# Mutating a nanobody against an acyl-CoA thioesterase

The target is an acyl-CoA thioesterase from a Marinimicrobia bacterium: MISIDHSVRVIYGHTDMMGRVYYGRYFEYFESARAQFLRELGLPYGEIEESGVYIPVIESHCEYRQGATYDDLLTIRTMIRHVPKSRMKIEYDVLLRGDDTLVATGHTVHTFMNRQGSAVRPPKVLLSLLNSQLNSCE

The starting nanobody, numbered sequentially rather than by an antibody scheme, is: QLQLVESGGGLVQAGGSLRLSCTASGSTGNMGWFRQGPGKEREFVAVIVPDGDDTYYVDSVKGRFTISRDNAKNTLYLQMNSLKSEDTAVYYCAARSASGNRLWAYWGKGTRVTVSS

The two are predicted to dock like this:
Amino acid sequence: MISIDHSVRVIYGHTDMMGRVYYGRYFEYFESARAQFLRELGLPYGEIEESGVYIPVIESHCEYRQGATYDDLLTIRTMIRHVPKSRMKIEYDVLLRGDDTLVATGHTVHTFMNRQGSAVRPPKVLLSLLNSQLNSCE
Amino acid sequence: QLQLVESGGGLVQAGGSLRLSCTASGSTGNMGWFRQGPGKEREFVAVIVPDGDDTYYVDSVKGRFTISRDNAKNTLYLQMNSLKSEDTAVYYCAARSASGNRLWAYWGKGTRVTVSS
């Protein structure tokens, strides 16, 4: 497994009438953390897209364990466990900074698509970078 | 608490060469170089696996930069040839822990490279 931590601060616009982060906002936190993961892996979204490949989300899931509120500093832990074949699964933990209280968990599933909207295999450079990091654990 | 210390930054003319070093205080997993240009986000440059057999580069430096490591000295290198003004940045050394899941657990403070035209 490989992981990266990304920080997000809750702003007023993220909260609902109960003063807690609106449940749909967590998917935006996942996206921000995923983009940072790809940057640190060495293959940011812009470079993948310039090569003619898109990575759309085809499934998203979040389980809510505890509310977060305005001005909380959240750690979004992004995790990849396996090198993708046709689809890429990314897992997330949302933690309160300080005591690492679990706020939420979730995942996204991605496919690979060309500019014409047809399914393609994952880019070879993405597979190589993920292989280098997942195999270095051992 | 692993420490990474970069060195070898400086001022160099376009077309010139420079070699960066990064000394680790202990064993690491993968090691890599990142850079941050003026007004830009930090970007990946290169990575090398522990045994040195596999390397990966961002397209903009491929063929010009060579990453290497000397595990006996716990030292990472970046040989930068054919330097361009767009290579001007603070260069950061990064390392994965030998046994951890964190992609980049350790970072150096950086060394500045300035490429003059």

Every structure and binding effect here is predicted by computer, not measured.

1. What happens when the nanobody's third binding loop, CDR3, takes the mutations R96T and G100V? The variant is predicted to bind far worse than the start. R96 hydrogen-bonds to the target's M1 and Q133 and rests against its I2, while G100 only grazes target C137. Threonine probably lacks arginine's reach, and valine may restrict the loop, but the variant cannot be placed reliably on the target and either mutation could be responsible.

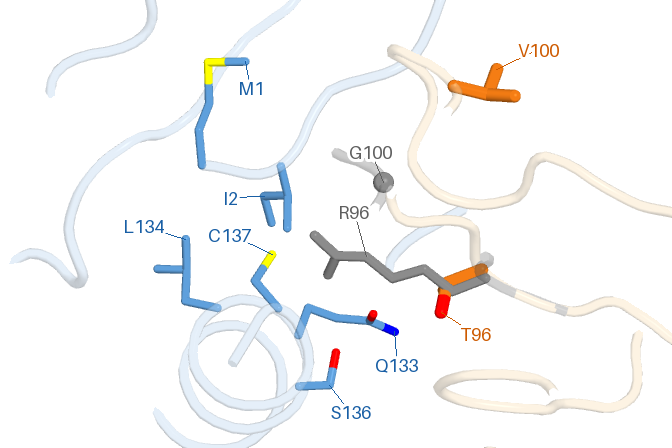
R96T and G100V are overlaid on the earlier pose near target M1, I2, Q133 and C137, with old side chains gray, new ones orange and target residues blue. In every panel, a dashed line is a polar contact in that particular model; the text follows the consensus of the predictions, so the two can differ.

2. How does the start respond to N30Q in CDR1 together with Y56P, just past CDR2? It becomes far less likely to bind, by the model. N30 hydrogen-bonds to S132 and Q133 in a target helix, and Y56 lies against S128 and L129 of that helix. No dependable complex emerges for the variant. The longer glutamine may misplace its amide, while proline removes an aromatic surface and may distort the backbone.

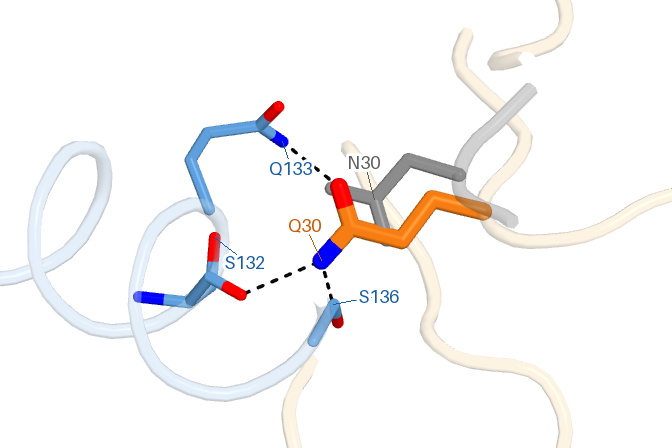
N30Q is shown with target S132, Q133 and S136.

3. What about V49H in CDR2 with R102L in CDR3? This pair is predicted to bind better and becomes the current lead. Where valine only brushes target S132, histidine sits against both S132 and S136, and the nanobody's N30 and P50 also gain contact with S136. Position 102 trades a salt bridge with target D5 for nonpolar contact with target I4. Burying that strand residue may be worth more than the charge pair, though this step isolates neither mutation.

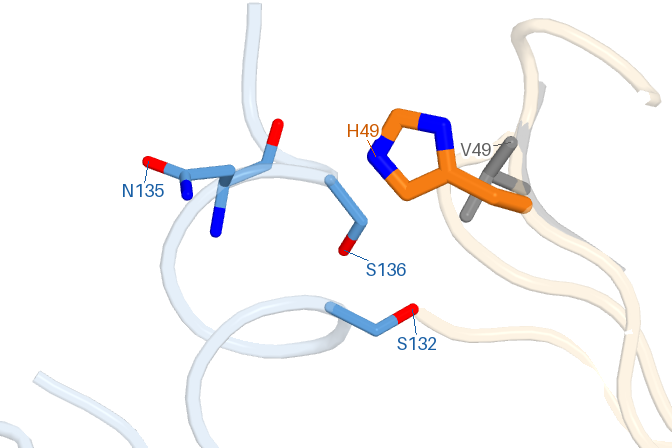
V49H appears beside target S132, N135 and S136.

4. Where do A98L and W104R, both in CDR3, take the design? They give what is expected to be a far weaker binder than the current lead. In the lead, A98 shares a backbone hydrogen bond with target E138, and W104 lies against target E40 and bonds to its backbone. The variant has no trustworthy placement. Arginine might seem a natural partner for glutamate, but it lacks tryptophan's broad ring.

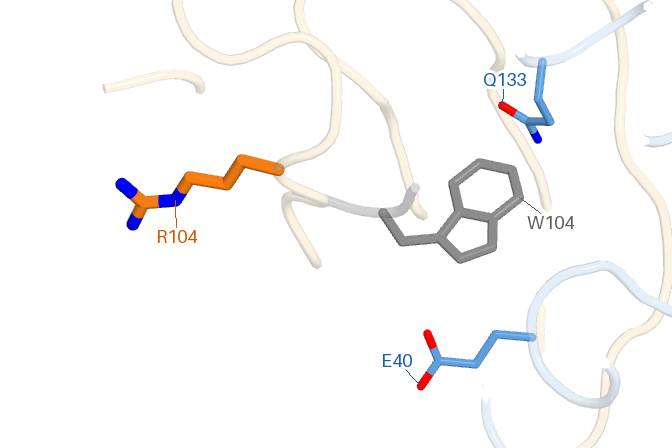
W104R is overlaid on the earlier pose, with target E40 and Q133.

5. What if R96W is combined with L102R, which restores the starting arginine? The result is far inferior by the score. The lead's R96 bonds to the backbone of target M1 and Q133, and its L102 covers target I4, whereas the variant settles into no clear binding position. Since the start forms an interface with R102, suspicion falls more on the rigid, bulky tryptophan, without proof.

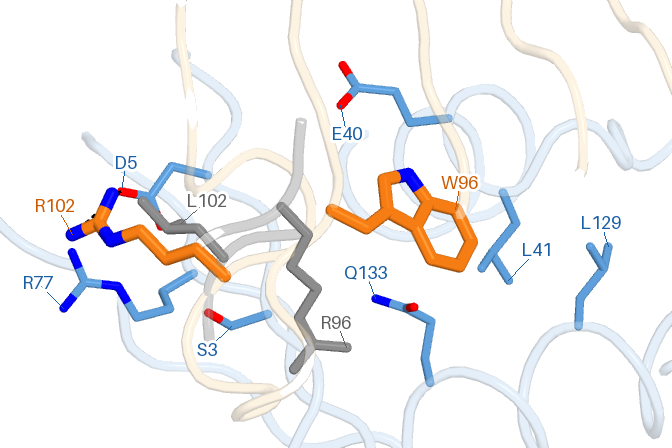
R96W and L102R are drawn among target residues including S3, D5, E40 and Q133.

6. How do H49L and N101D fare together? Binding is predicted to be far worse. L49 still meets target S132, but nanobody positions 30, 49 and 50 all lose touch with target S136. D101 keeps asparagine's contact with target M1 and its backbone bond with target S3. The cost may come from the looser fit around S136, the new negative charge, or both.

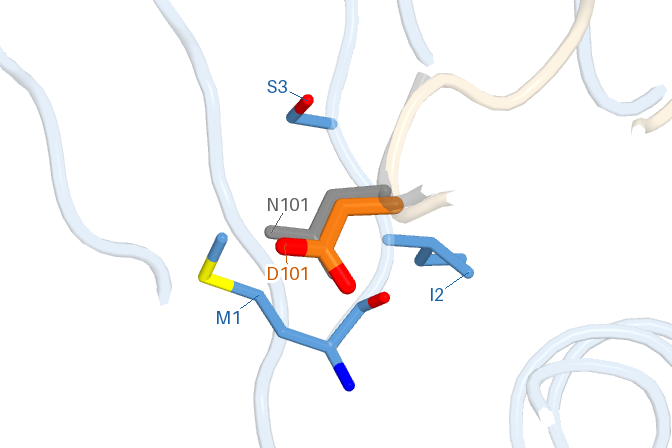
N101D is shown next to target M1, I2 and S3.

7. Does P50V, alone in CDR2, make a difference? Yes, the variant is expected to be a stronger binder, and it becomes the current lead. Valine gives up proline's contact with target S136. Elsewhere, the nanobody's N30 gains a bond to the backbone of target S132 and its R96 meets target S136, while links from R96 and A98 to target M1, I2 and E138 disappear. These mixed changes do not clearly explain the gain, though removing proline may let the loop settle differently.

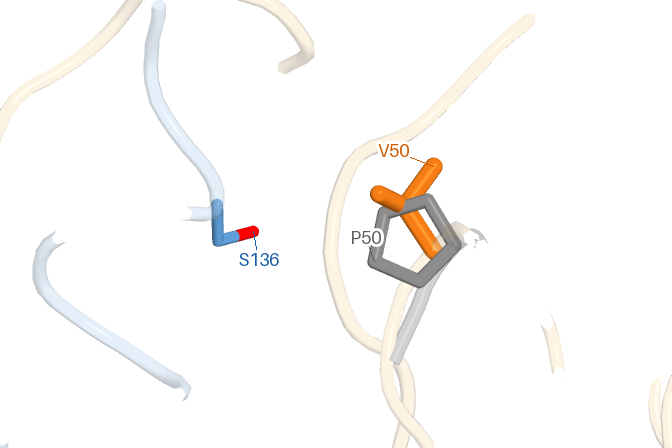
P50V appears with target S136.

8. What follows from D54F in CDR2 plus A98L in CDR3? By the model, this design is far less likely to bind. D54 hardly reaches target S132, whereas F54 lies against target V125 and L129. L98, like alanine, only skims target S136 and C137. The whole nanobody shifts, however, and its N30 loses its bonds to target S132. That displacement may outweigh the new nonpolar contact, and this step cannot say which mutation causes it.

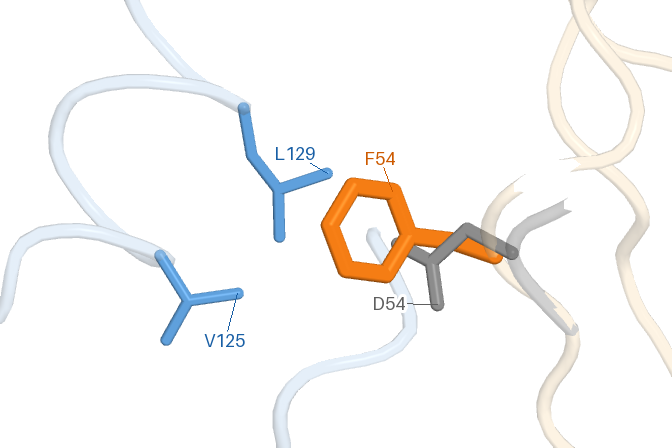
D54F is shown near target V125 and L129, with the old binder overlaid on the new pose.

9. What does W104R do by itself? It is predicted to make binding far worse. Tryptophan's contact and hydrogen bond with target E40 give way to a complex that cannot be modelled with confidence. This mutation alone could therefore account for step 4. The site seems to need the shape of the indole ring more than a charge opposite to the glutamate.

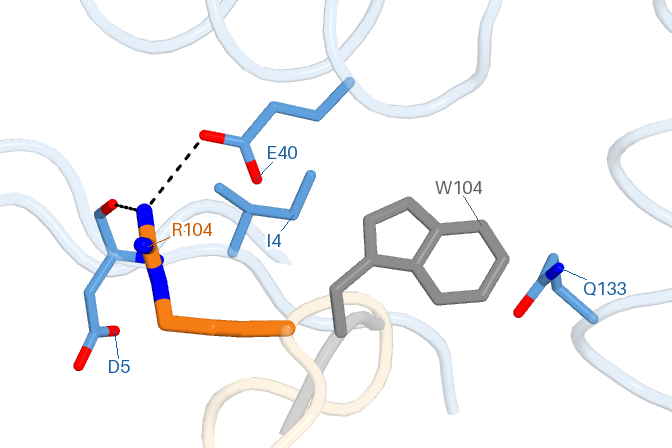
W104R is drawn with target I4, D5, E40 and Q133.

10. How does the lead take G29E in CDR1 with N101S in CDR3? The variant is far inferior by the score. S101 retains the contacts with target M1 and S3. E29 finds no stable partner where glycine grazed target S136, and its neighbor N30 loses a bond to target S132 and its close fit against Q133 and S136. Replacing the flexible glycine may disturb CDR1, although serine cannot be cleared.

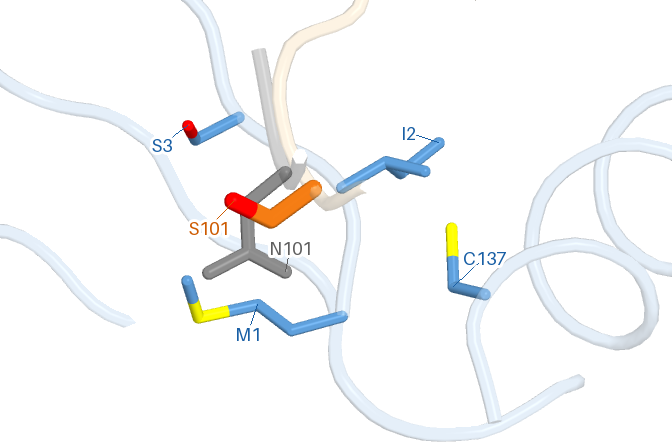
N101S is shown with target M1, I2, S3 and C137.

11. What comes of L103N, which puts a polar side chain of similar size into CDR3? A far weaker binder is expected. L103 nestles among target I4, E40 and Q133 while its backbone pairs with target S3, and with asparagine no reliable arrangement is found. Leucine touches a strand and two helices at once, so an amide there probably sheds water without finding enough hydrogen bonds in return.

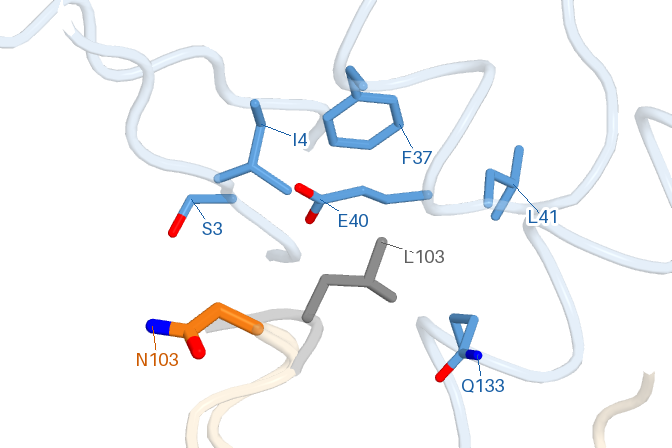
L103N is overlaid on the earlier pose amid target S3, I4, F37, E40, L41 and Q133.

12. And if D54F is paired with its CDR2 neighbor D53T? This combination is predicted to bind better and becomes the current lead. Position 53 has no lasting target contact before or after. F54 spreads across target S128, L129 and S132, on a helix that aspartate scarcely reached. The ring plausibly helps by covering that surface, though T53 may contribute. Phenylalanine can evidently fit here, which casts suspicion on A98L in step 8.

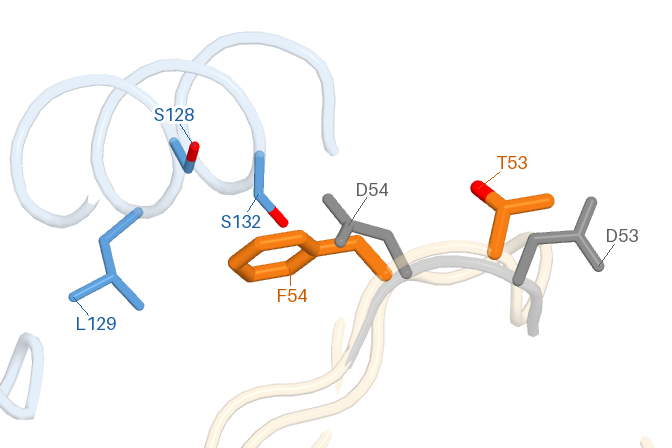
D54F and D53T appear with target S128, L129 and S132.

13. What is the effect of giving CDR2 a hydroxyl through V50T? The score is about the same, so the lead keeps valine. V50 only brushes target S136, while threonine hydrogen-bonds to that residue's backbone. The new bond may simply replace one made with water, leaving little net gain.

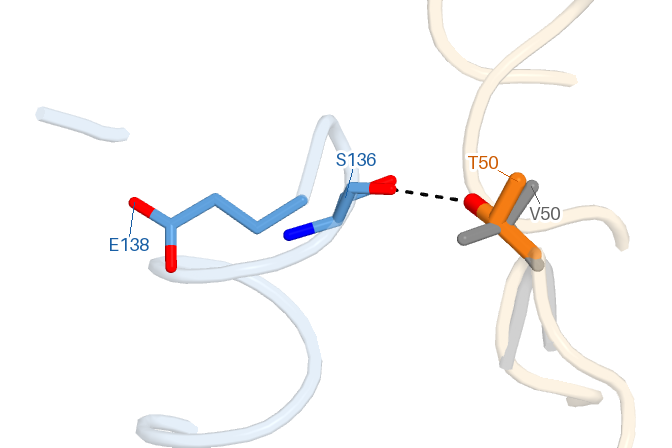
V50T is shown beside target S136 and E138.

14. How does an aromatic ring do in CDR3, with N101F? The design is far less likely to bind, by the model. N101 rests against target M1 and pairs backbones with target S3, but the variant has no convincing bound position. Aspartate and serine both preserved those contacts, albeit in poorly ranked pairs, so phenylalanine may be too bulky beside this strand.

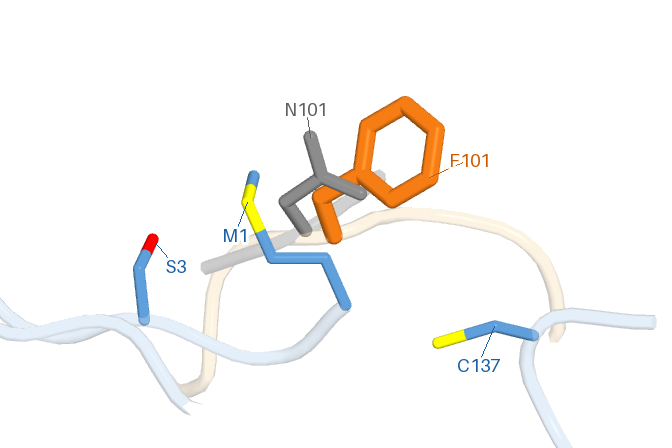
N101F is drawn near target M1, S3 and C137.

15. What happens when H49Y enlarges a ring in CDR2? The variant is predicted to bind worse. Tyrosine keeps histidine's contact with target S132 and its bond to the backbone of target N135, and adds contact with target S136. Meanwhile the nanobody's N30 loses S136 and a bond to S132. The larger ring seems to gain its contact at N30's expense.

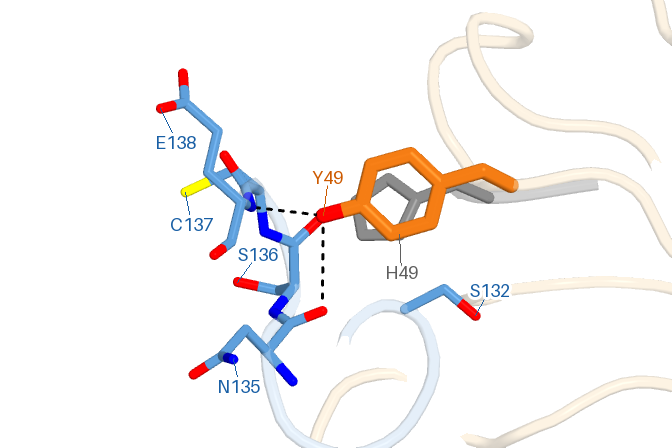
H49Y appears with target S132 and N135 through E138.

16. Does it matter if F54H swaps one CDR2 ring for another? It does, as the variant is expected to be a far weaker binder. F54 covers target S128, L129 and S132, but histidine makes only glancing contact with target V125. The nanobody shifts, and its N30 loses its bonds to target S132. The smaller, more polar ring appears less able to hold this face of the helix.

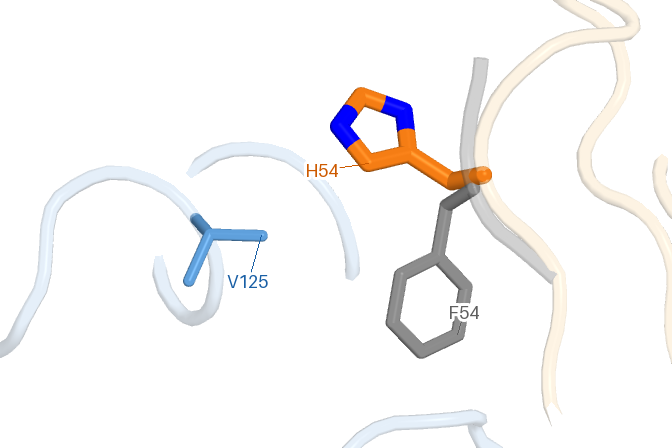
F54H is shown near target V125, with the old binder overlaid on the new pose.

17. What about a smaller side chain in CDR2, through H49S? Predicted binding is about the same, and the lead keeps histidine. Serine loses the bond to target N135 and only grazes target S132, so histidine's contacts seem dispensable in this design. That hints that R102L mattered in step 3, without establishing it.

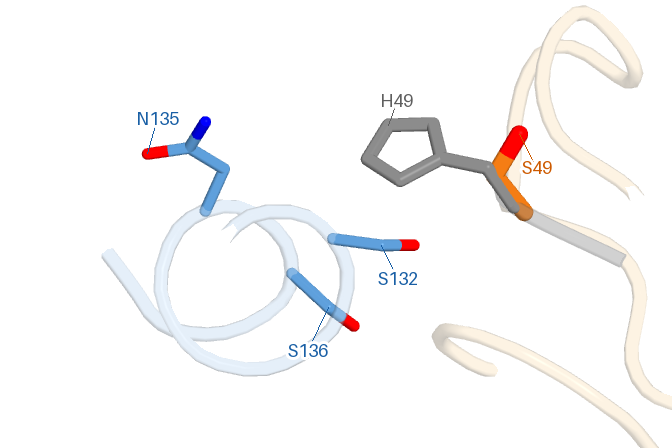
H49S is drawn with target S132, N135 and S136.

18. How does L103I, which moves a side-chain branch in CDR3, compare? It is about level by the score, and leucine stays. Isoleucine keeps the backbone bond with target S3 and the contacts with target I4 and Q133, exchanging target E40 for I2 and F37. Taken with step 11, this suggests that nonpolar character matters more here than exact shape.

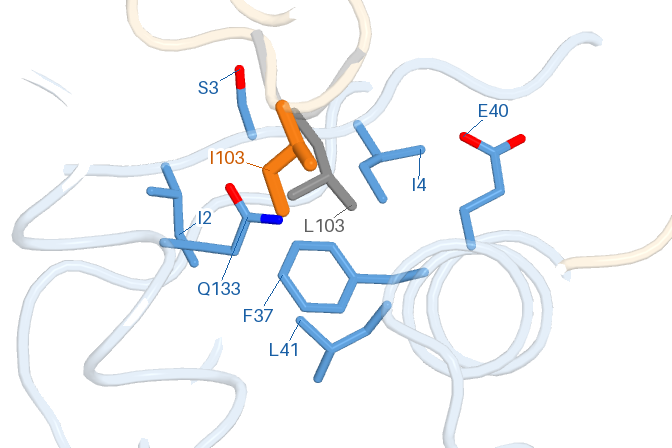
L103I is shown among target residues including I2, S3, I4, F37, E40 and Q133.

The best design overall comes from step 12. It carries V49H, P50V, D53T, D54F and R102L, has a confidently modelled interface, and is predicted to bind far better than the start.

Its sequence is: QLQLVESGGGLVQAGGSLRLSCTASGSTGNMGWFRQGPGKEREFVAVIHVDGTFTYYVDSVKGRFTISRDNAKNTLYLQMNSLKSEDTAVYYCAARSASGNLLWAYWGKGTRVTVSS

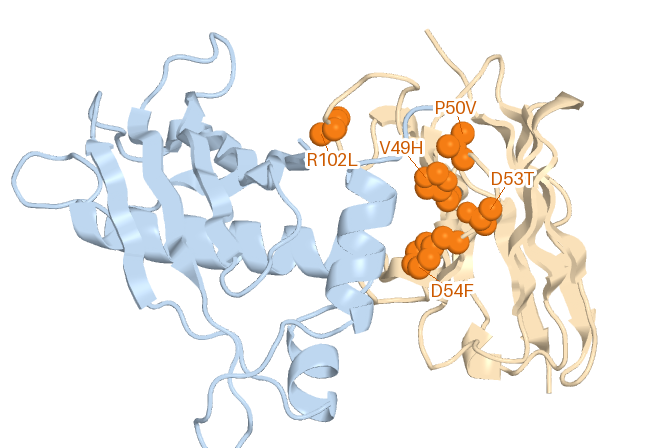
The whole final complex shows the target in pale blue and the nanobody in pale orange, with side chains that differ from the start as orange spheres.

The predictions favor a binder whose CDR3 pairs with the target's first strand, using the backbone of positions 101 and 103 to bond to target S3. They favor asparagine at 101, leucine at 102 over target I4, and leucine or isoleucine at 103. Tryptophan suits position 104 against target E40, with the framework's F34 and F44 covering target E40 to G42.

Along the target's V125 to S136 stretch, the preferred binder offers aromatic F54 and Y56 around target L129, and hydrogen-bonding N30 and R96 around target Q133, although Y56, N30 and R96 are only ever mutated in pairs. Position 49 accepts histidine or serine, and position 50 valine or threonine. The predictions argue against tyrosine at 49, histidine at 54, phenylalanine at 101, asparagine at 103 and arginine at 104, and more broadly against new contacts that come at the cost of N30's hold on the target helix.